User: The target is the SEA domain of the Caenorhabditis elegans transmembrane cell adhesion receptor mua-3.

Target sequence: VVESWNVPLWVVRDKEKPIVFSESFDNPQTPVYKDYSKRLEKGIEGCYPHTELKNAFVTAEVNDIVNPVLMNASYDTGLLFNTTVHFRKGMVHVPSDAYYQLIKYVTKENNNEVGDSELYLNPTQP

Starting antibody Fv: VH: QITLKESGPTLVKPTQTLTLTCTFSGFSRSTTVAYFSWIRQPPGKALEWLALIFTIIPNNNNPSLKSRLTVTKDTSKNQVVLTMTNMDPVDTATYYCARYEFPVGFDYWGQGTLVTVSS VL: DIQMTQSPSSLSTSVGDRVTITCRASQGIGNDLAWYQQKPGKAPKLLIYEADNLKSGVASRFSGSGSGTDFTFTISSLQPEDVATYFCQQDRRPKMTFGQGTKLEIK

Folding the sequences together gives this model.
């Protein structure tokens, strides 16, 4: 039995390359969508063992990839990943803990990289 | 430049619902994604953290948690709203809105508003 | 929940003295510890973050140290304007928790 949380992630860079949204990211069947989704899912799985939720974490899944401008017109770079993270029931006690732990580890300890994914979060807006 | 200001009633009767609004300004377009928090302090007592608000996470999917607290953010109005049900005299406190930023912490605070819960 | 216990609860000393306040966490929190100053009727002011990093614009007589569960806040030479209550706070994990405070006064 699990509890699930939405964990949106704003990713701006693939290795050294800035990411720009394109129609390829709207379609889950494209190779780039599948590649980024798989890398991010595995990246998230690599993050939670370094957090207070290491014994609670079960798995993560990317639900879709969204153009960040749809959230705010000034968000004109990168990709917004809409992810769901699953935890063992009863082990996440405060609503925001799942997101907080991930963002804190990535920004404070992992140079804005999500696990080993070579995908990097926006450093100014965790 | 960044400012936070709490507003709302200063006197509430027991069992009523408190609604407080934090209005923030001084953010640029690219900094509207910020971590806000509500923190309260009963007279003469320690600070108590109430909530941490993330701009882009919908508050929606932990049905196993029950709380007198609801926190929402309205980015179109630059506001964060705290709703707290079934107020009691022990909830008398100064209520602060604050900005949390990794790895620094609560680096900006509103001036606070004293809310008295009294019959 | 991570409990933060401060010592002492109050302290009265002289201008120029060295002040030491301690904070103990009920479990390991790495360096995820901040120190705040609060004067009467005012909001807290962040002084130190990540246990030992001085916030920009904060006087150099303030310092912090420690990791894990035991942390220390120091004022090297007390000044009259330092009369306040001082709090530690952990940001390892929500619920964010604060120490009960140490009220500092001048004799």
């Amino acid at each position: 039995v699990v509890e699930s949380w939405n964990v949106p992630l704003w990713v701006v860079r693939d290795k050294e390359k800035p990411i720009v949204f394109s129609e390829s990211f709207d379609n889950p069947q494209t190779p780039v969508y599948k590649d980024y989704s798989k890398r991010l899912e595995k990246g998230i799985e690599g993050c939670y063992p370094h957090t207070e939720l290491k014994n609670a974490f079960v798995t993560a899944e990317v639900n879709d990839i969204v153009n960040p401008v749809l959230m705010n017109a000034s968000y004109d770079t990168g990709l917004l990943f809409n992810t769901t993270v699953h935890f063992r029931k009863g082990m996440v006690h405060v609503p925001s803990d799942a997101y907080y732990q991930l963002i804190k580890y990535v920004t404070k300890e992992n140079n804005n990289e999500v696990g080993d994914s070579e995908l990097y979060l926006n450093p100014t807006q965790p | 430049q960044i400012t936070l200001k709490e507003s709302g009633p200063t006197l509430v009767k027991p069992t009523q619902t408190l609604t407080l609004t934090c209005t923030f300004s001084g953010f640029s377009r690219s900094t509207t994604v910020a971590y806000f928090s509500w923190i309260r302090q009963p007279p003469g007592k320690a600070l108590e953290w109430l909530a941490l608000i993330f701009t882009i996470i919908p508050n929606n999917n932990n049905p196993s948690l029950k709380s007198r607290l609801t926190v929402t953010k309205d980015t179109s109005k630059n506001q964060v709203v705290l709703t707290m049900t079934n107020m009691d005299p022990v909830d008398t406190a100064t209520y602060y809105c604050a900005r949390y930023e990794f790895p620094v912490g609560f680096d900006y605070w509103g001036q606070g508003t004293l809310v008295t819960v009294s019959s | 929940d991570i409990q933060m216990t401060q010592s002492p609860s109050s302290l009265s000393t002289s201008v120029g003295d060295r002040v030491t306040i301690t904070c103990r966490a009920s479990q390991g929190i790495g360096n995820d510890l901040a120190w705040y100053q609060q004067k009467p009727g005012k909001a807290p002011k962040l002084l130190i973050y990540e246990a030992d990093n001085l916030k920009s614009g904060v006087a150099s007589r303030f310092s912090g140290s420690g990791s894990g569960t035991d942390f220390t806040f120091t004022i090297s030479s007390l000044q009259p304007e330092d009369v306040a209550t001082y709090f530690c706070q952990q940001d390892r994990r929500p619920k964010m928790t604060f120490g009960q405070g140490t009220k500092l006064e001048i004799k």

Model: Every structure and binding outcome here is predicted rather than measured.

User: Number each chain sequentially, with H: for heavy, L: for light and no prefix for the target. Is binding up, down or flat after F to V at H:54, D to Y at L:32 and R to Y at L:92?

Model: Predicted binding is far down. No reliable pose emerges, but the mutations remove salt bridges from L:D32 to K104 and K108 and from L:R92 to E52, plus an aromatic ring against Y99 and Y100. Any of these could matter. The start remains the incumbent, the best design so far.

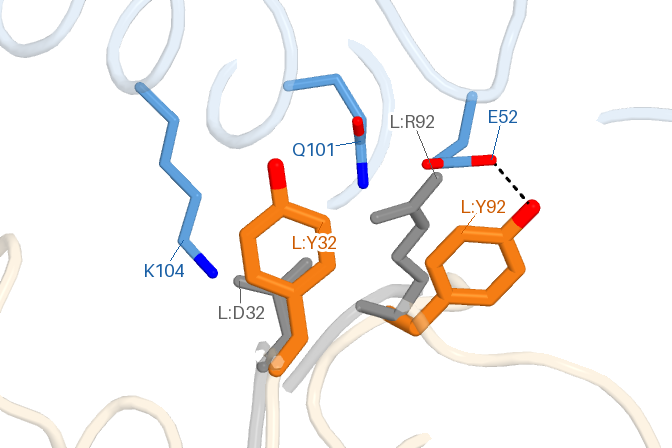
Tyrosines at L:92 and L:32 with E52, Q101 and K104 (old side chains overlaid in gray, new orange, target blue). Each close-up shows one of several predicted models, with close polar atoms joined by dashes; the discussion ignores those that don't recur across predictions.

User: Stronger binder, weaker binder or no change: T to S at H:32, P to K at H:103 and P to A at L:94?

Model: A stronger predicted binder, and the new incumbent. The pose shifts, and L:A94 makes a backbone hydrogen bond to D97. Alanine has the backbone NH that proline lacks, a plausible contribution, though this trial doesn't isolate it.

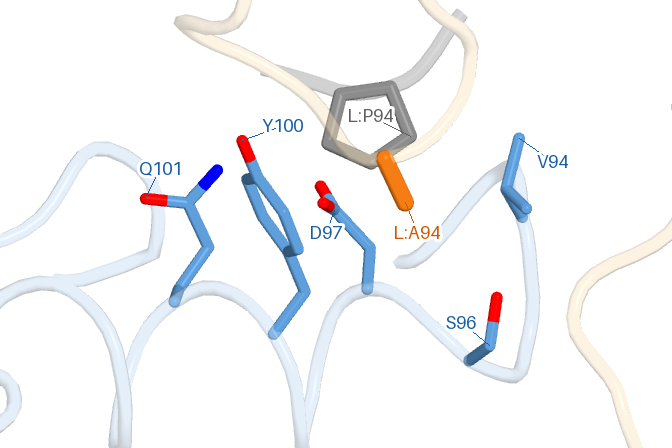
P to A at L:94, with V94, D97 and Y100.

User: Would binding suffer with R to L at H:29, Y to F at H:35 and I to P at H:56?

Model: Yes, predicted binding suffers. H:F35 meets Y99 and Y100, but H:56 loses M71, and the shifted pose breaks the hydrogen bond from H:N60 to S96. Those losses may outweigh the gains.

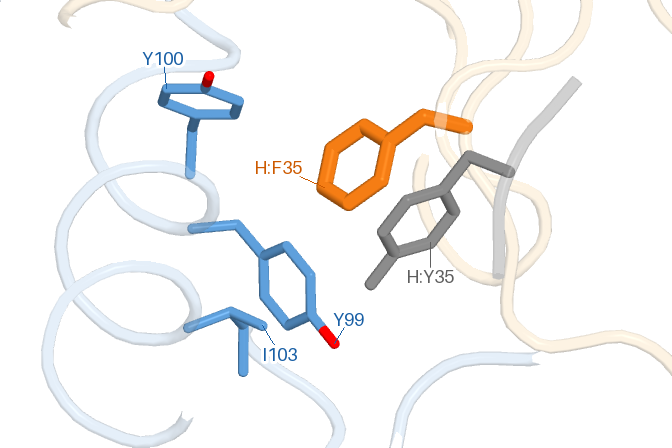
Y to F at H:35, with Y99, Y100 and I103.

User: Up, down or flat after I to N at H:57, R to Y at L:92 and A to S at L:94?

Model: Far down, by prediction, with no trustworthy pose. Polar asparagine may poorly replace H:I57 against P8 and Y99, and tyrosine cannot keep the salt bridge to E52.

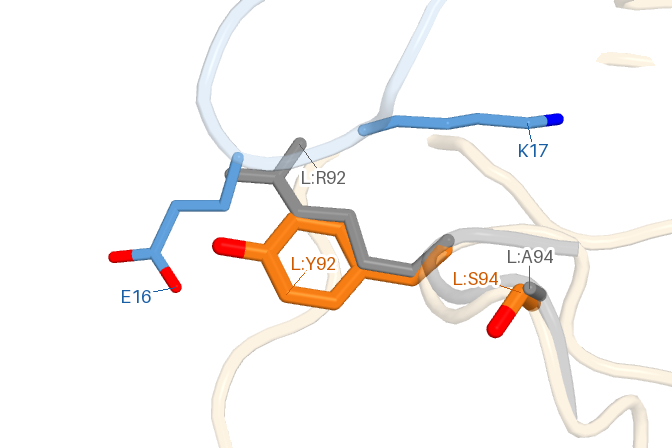
R to Y at L:92 and A to S at L:94, overlaid, with E16 and K17.

User: Stronger, weaker or unchanged with E to N at H:101, R to T at L:93 and A to S at L:94?

Model: About unchanged in the prediction, so the incumbent stays. L:93 gives up its salt bridge to E52, while L:S94 adds hydrogen bonds to D97 and the P95 backbone, perhaps compensating.

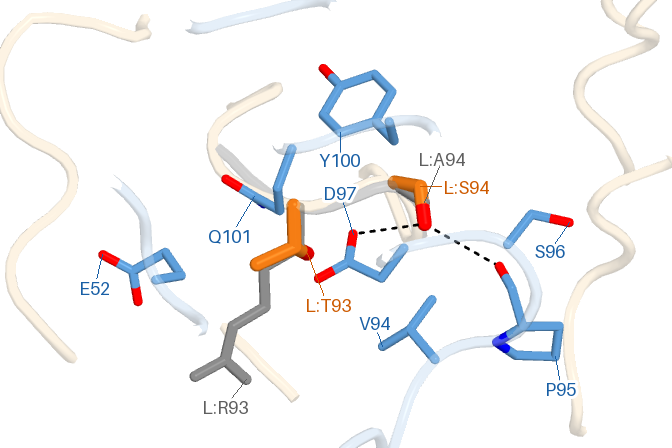
A to S at L:94 and R to T at L:93, with E52, P95 and D97.

User: Would S to V at H:32, N to K at H:60 and A to H at L:94 hurt binding?

Model: Yes, predicted binding suffers badly. The pose is uncertain, but longer side chains at H:60 and L:94 might crowd S96 and D97, where the incumbent makes hydrogen bonds.

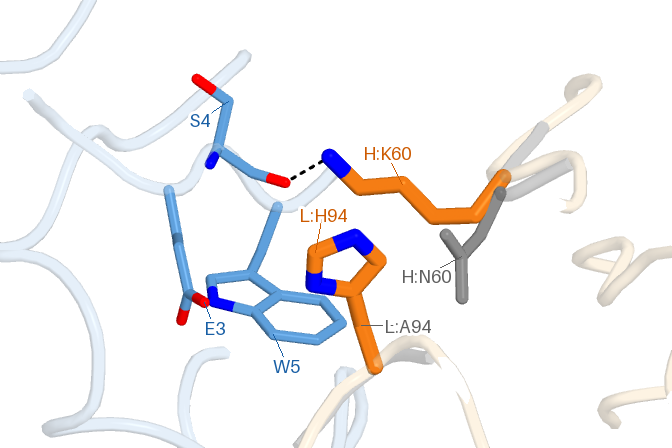
A to H at L:94 and N to K at H:60, overlaid, with E3, S4 and W5.

User: Up, down or flat after F to L at H:54, N to A at H:60 and R to Y at L:92?

Model: Predicted binding is sharply down. L:Y92 replaces the E52 salt bridge with a hydrogen bond, and H:A60 loses the bond to S96. The shifted pose also separates H:I56 from P8 and H:I57 from Y99, so the cost may be shared.

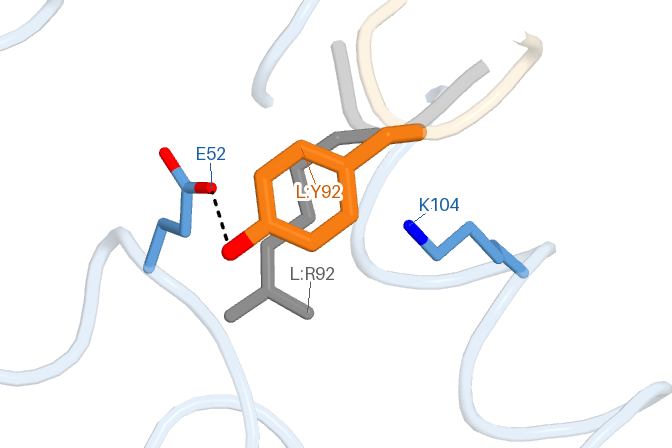
R to Y at L:92, with E52 and K104.

User: Stronger, weaker or unchanged with T to Y at H:31, N to S at H:60 and M to F at L:96?

Model: Weaker, as modelled. H:Y31 reaches W10 and Y75, but the binder moves, losing contacts with P8, S96, Y99 and K108. The new patch apparently cannot repay that.

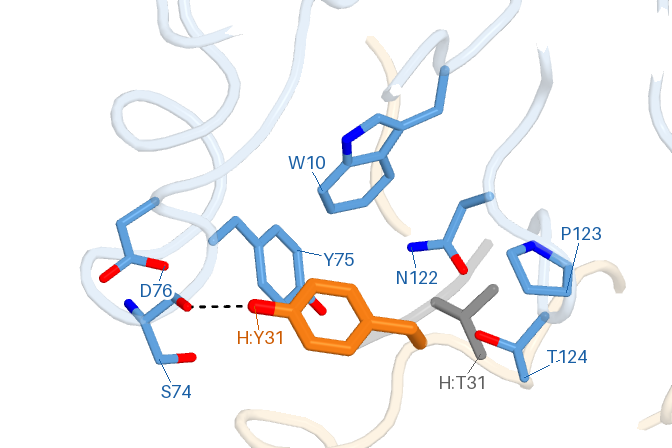
T to Y at H:31, with W10, S74 and Y75.

User: Would binding suffer with N to S at H:60, G to S at L:30 and R to T at L:93?

Model: Yes, it is expected to. H:S60 still bonds to S96, and L:30 makes no lasting contact. L:T93 only grazes the target, so the likely cost is its lost E52 salt bridge, this time without L:S94 to compensate.

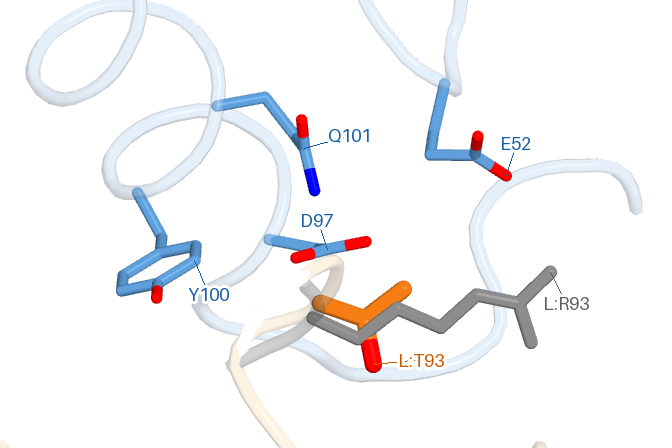
R to T at L:93, with E52, D97 and Q101.

User: Up, down or flat after S to W at H:32, V to T at H:33 and A to R at L:94?

Model: Far down in the prediction, with no dependable pose to explain it. Arginine may be too large where L:A94 fits against D97 and Y100, though tryptophan adds bulk too.

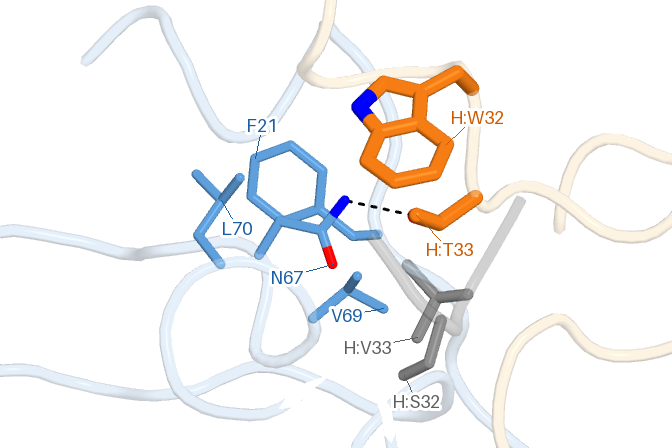
V to T at H:33 and S to W at H:32, overlaid, with F21, N67 and L70.

User: Stronger, weaker or unchanged with V to G at H:33, P to L at H:58 and R to S at L:93?

Model: Slightly stronger by prediction, making this the incumbent. In a shifted pose, H:L58 takes up hydrophobic contacts with P8 and Y99 that its neighbours lose. L:S93 swaps the E52 salt bridge for a hydrogen bond to D97. Such trades may explain the small margin.

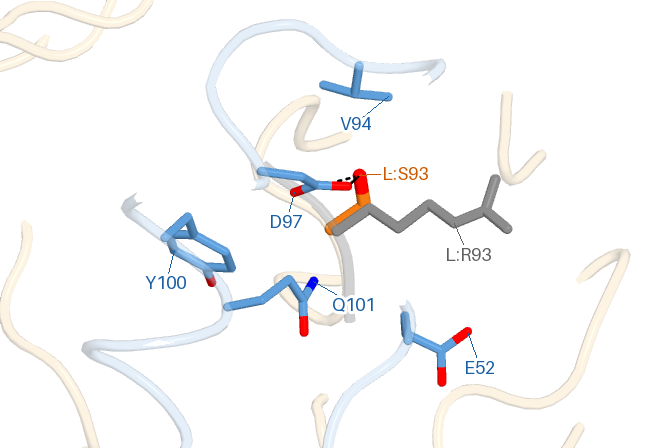
R to S at L:93, with E52 and D97.

User: Would N to T at H:59, N to S at H:60 and Y to F at H:100 hurt binding?

Model: No, predicted binding improves, and all three carry forward. H:S60 keeps the S96 bond. H:100 loses its hydrogen bond to the target's Y100, while H:L52 settles against that ring. These contacts don't clearly explain the gain.

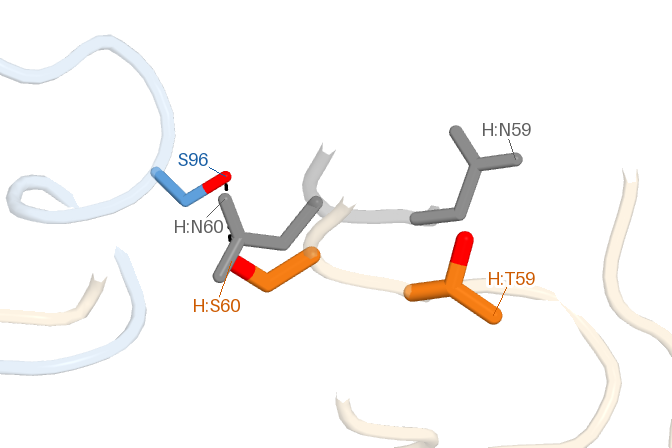
N to S at H:60 and N to T at H:59, with S96.

User: Up, down or flat after Y to F at H:35, G to S at H:105 and R to Y at L:92?

Model: Predicted binding is roughly flat, so the incumbent holds. L:Y92 loses the salt bridge but still rests against E52, its backbone bonding to Q101 and K104. Tyrosine here therefore need not explain the earlier large drops.

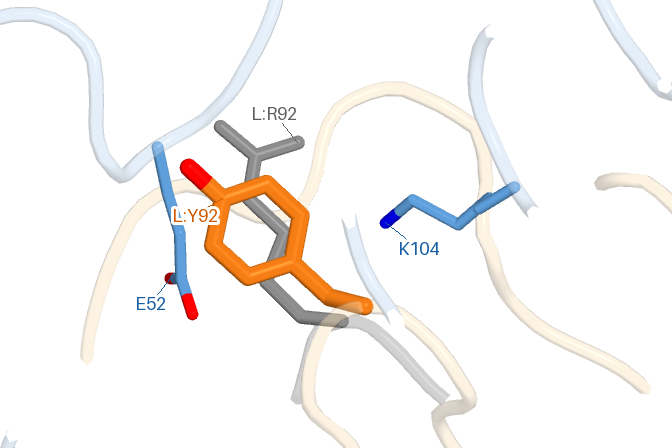
R to Y at L:92, with E52 and K104.

User: Stronger, weaker or unchanged with G to K at H:33, F to L at H:54 and A to P at L:94?

Model: A weaker predicted binder. Restoring proline removes the backbone bond to D97, consistent with that bond mattering. However, H:54 also loses its aromatic ring beside Y99 and Y100, and H:S60 its bond to S96.

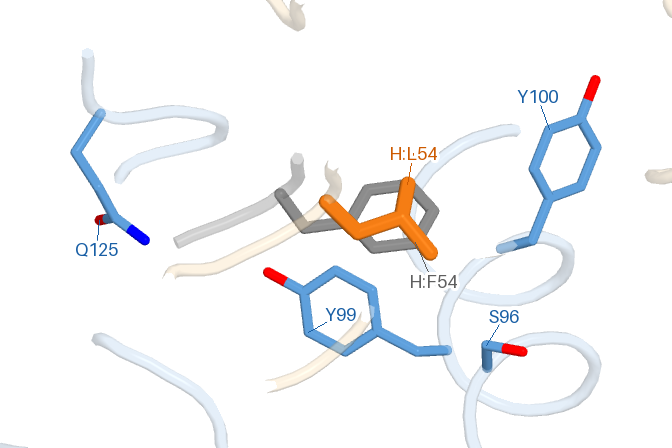
F to L at H:54, with S96, Y99 and Y100.

User: Would binding suffer with G to L at H:33, T to W at H:55 and L to W at H:58?

Model: No, it is predicted to hold steady, and the incumbent stays. H:L33 gains W10 and N122, H:W58 trades P8 for S96, and H:W55 merely brushes the surface. The bulk seems tolerated but unrewarded.

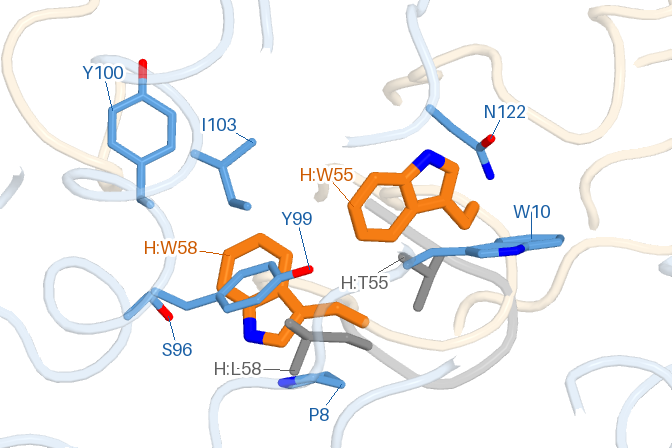
Tryptophans at H:55 and H:58, with P8, W10 and Y99.

User: Up, down or flat after S to Q at H:32, T to H at H:55 and F to Y at H:102?

Model: Slightly down, as computed. The pose shifts, and the H:102 ring leaves Y100, I103 and K104 for T107 and K108. New hydrogen bonds from H:Q32 to Y99 and the P8 and W10 backbones may soften that loss.

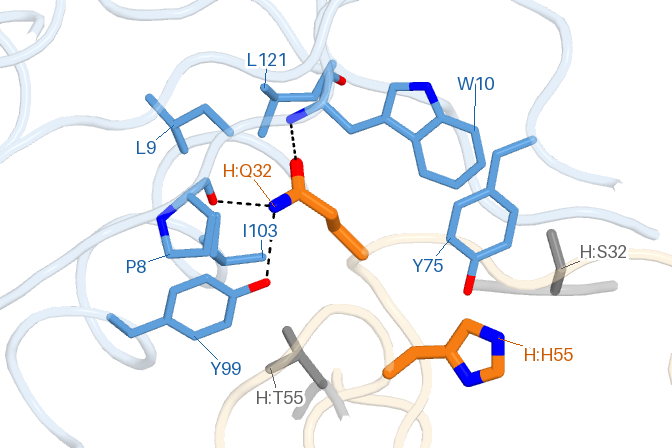
S to Q at H:32 and T to H at H:55, overlaid, with W10, Y75 and Y99.

User: Stronger, weaker or unchanged with L to I at H:58, D to S at L:52 and M to L at L:96?

Model: No real change is predicted, so the incumbent stands. H:I58 keeps P8 and Y99, and L:L96 keeps Y100, suggesting that similar hydrophobic side chains serve equally well. L:52 makes no lasting contact either way.

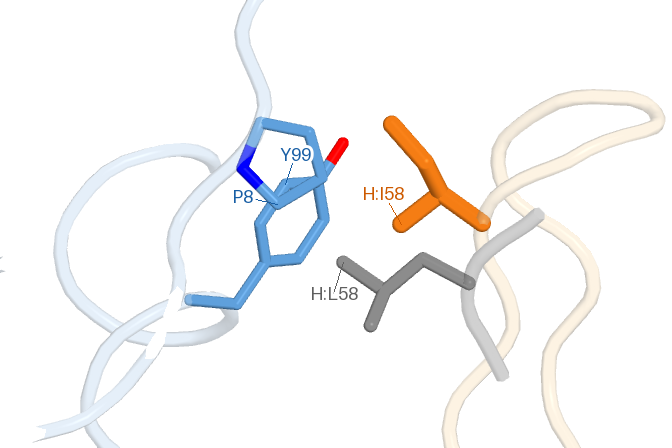
L to I at H:58, with P8 and Y99.

User: Which design is best overall?

Model: The incumbent from trial 12, which also carries the mutations of trials 2 and 11. It is predicted to bind far better than the start, with moderate confidence in its interface.

Its sequence: VH: QITLKESGPTLVKPTQTLTLTCTFSGFSRSTSGAYFSWIRQPPGKALEWLALIFTIILTSNNPSLKSRLTVTKDTSKNQVVLTMTNMDPVDTATYYCARFEFKVGFDYWGQGTLVTVSS VL: DIQMTQSPSSLSTSVGDRVTITCRASQGIGNDLAWYQQKPGKAPKLLIYEADNLKSGVASRFSGSGSGTDFTFTISSLQPEDVATYFCQQDRSAKMTFGQGTKLEIK

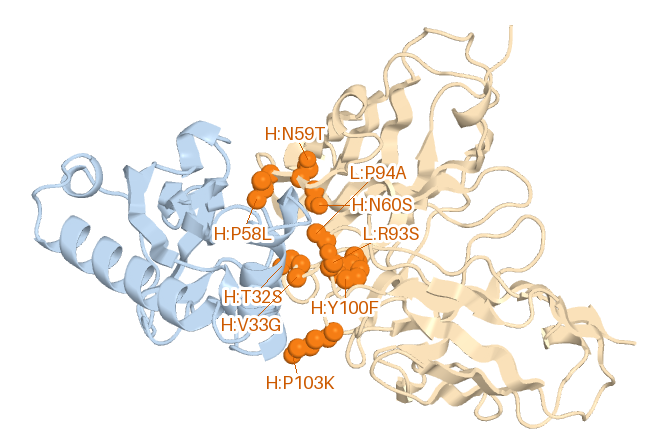
The whole complex, target pale blue and binder pale orange, with mutated side chains as orange spheres.

User: What does this target want from a binder?

Model: The predictions favor hydrophobic cover for the helix bearing Y99, Y100 and I103: phenylalanines at H:54 and H:102, and nonpolar side chains at H:52, H:58 and L:96, with H:I57 against nearby P8. Acidic L:D32, L:E50 and L:D91 complement the K104 and K108 patch. Small residues at H:60, L:93 and L:94 supply hydrogen bonds to S96 and D97. L:R92 pairs with E52, although tyrosine can be tolerated.

The predictions argue against proline or bulky residues at L:94, smaller side chains at H:54, a polar H:57, and new peripheral contacts bought at the expense of central ones. Because the mutations came in groups, each preference remains an inference.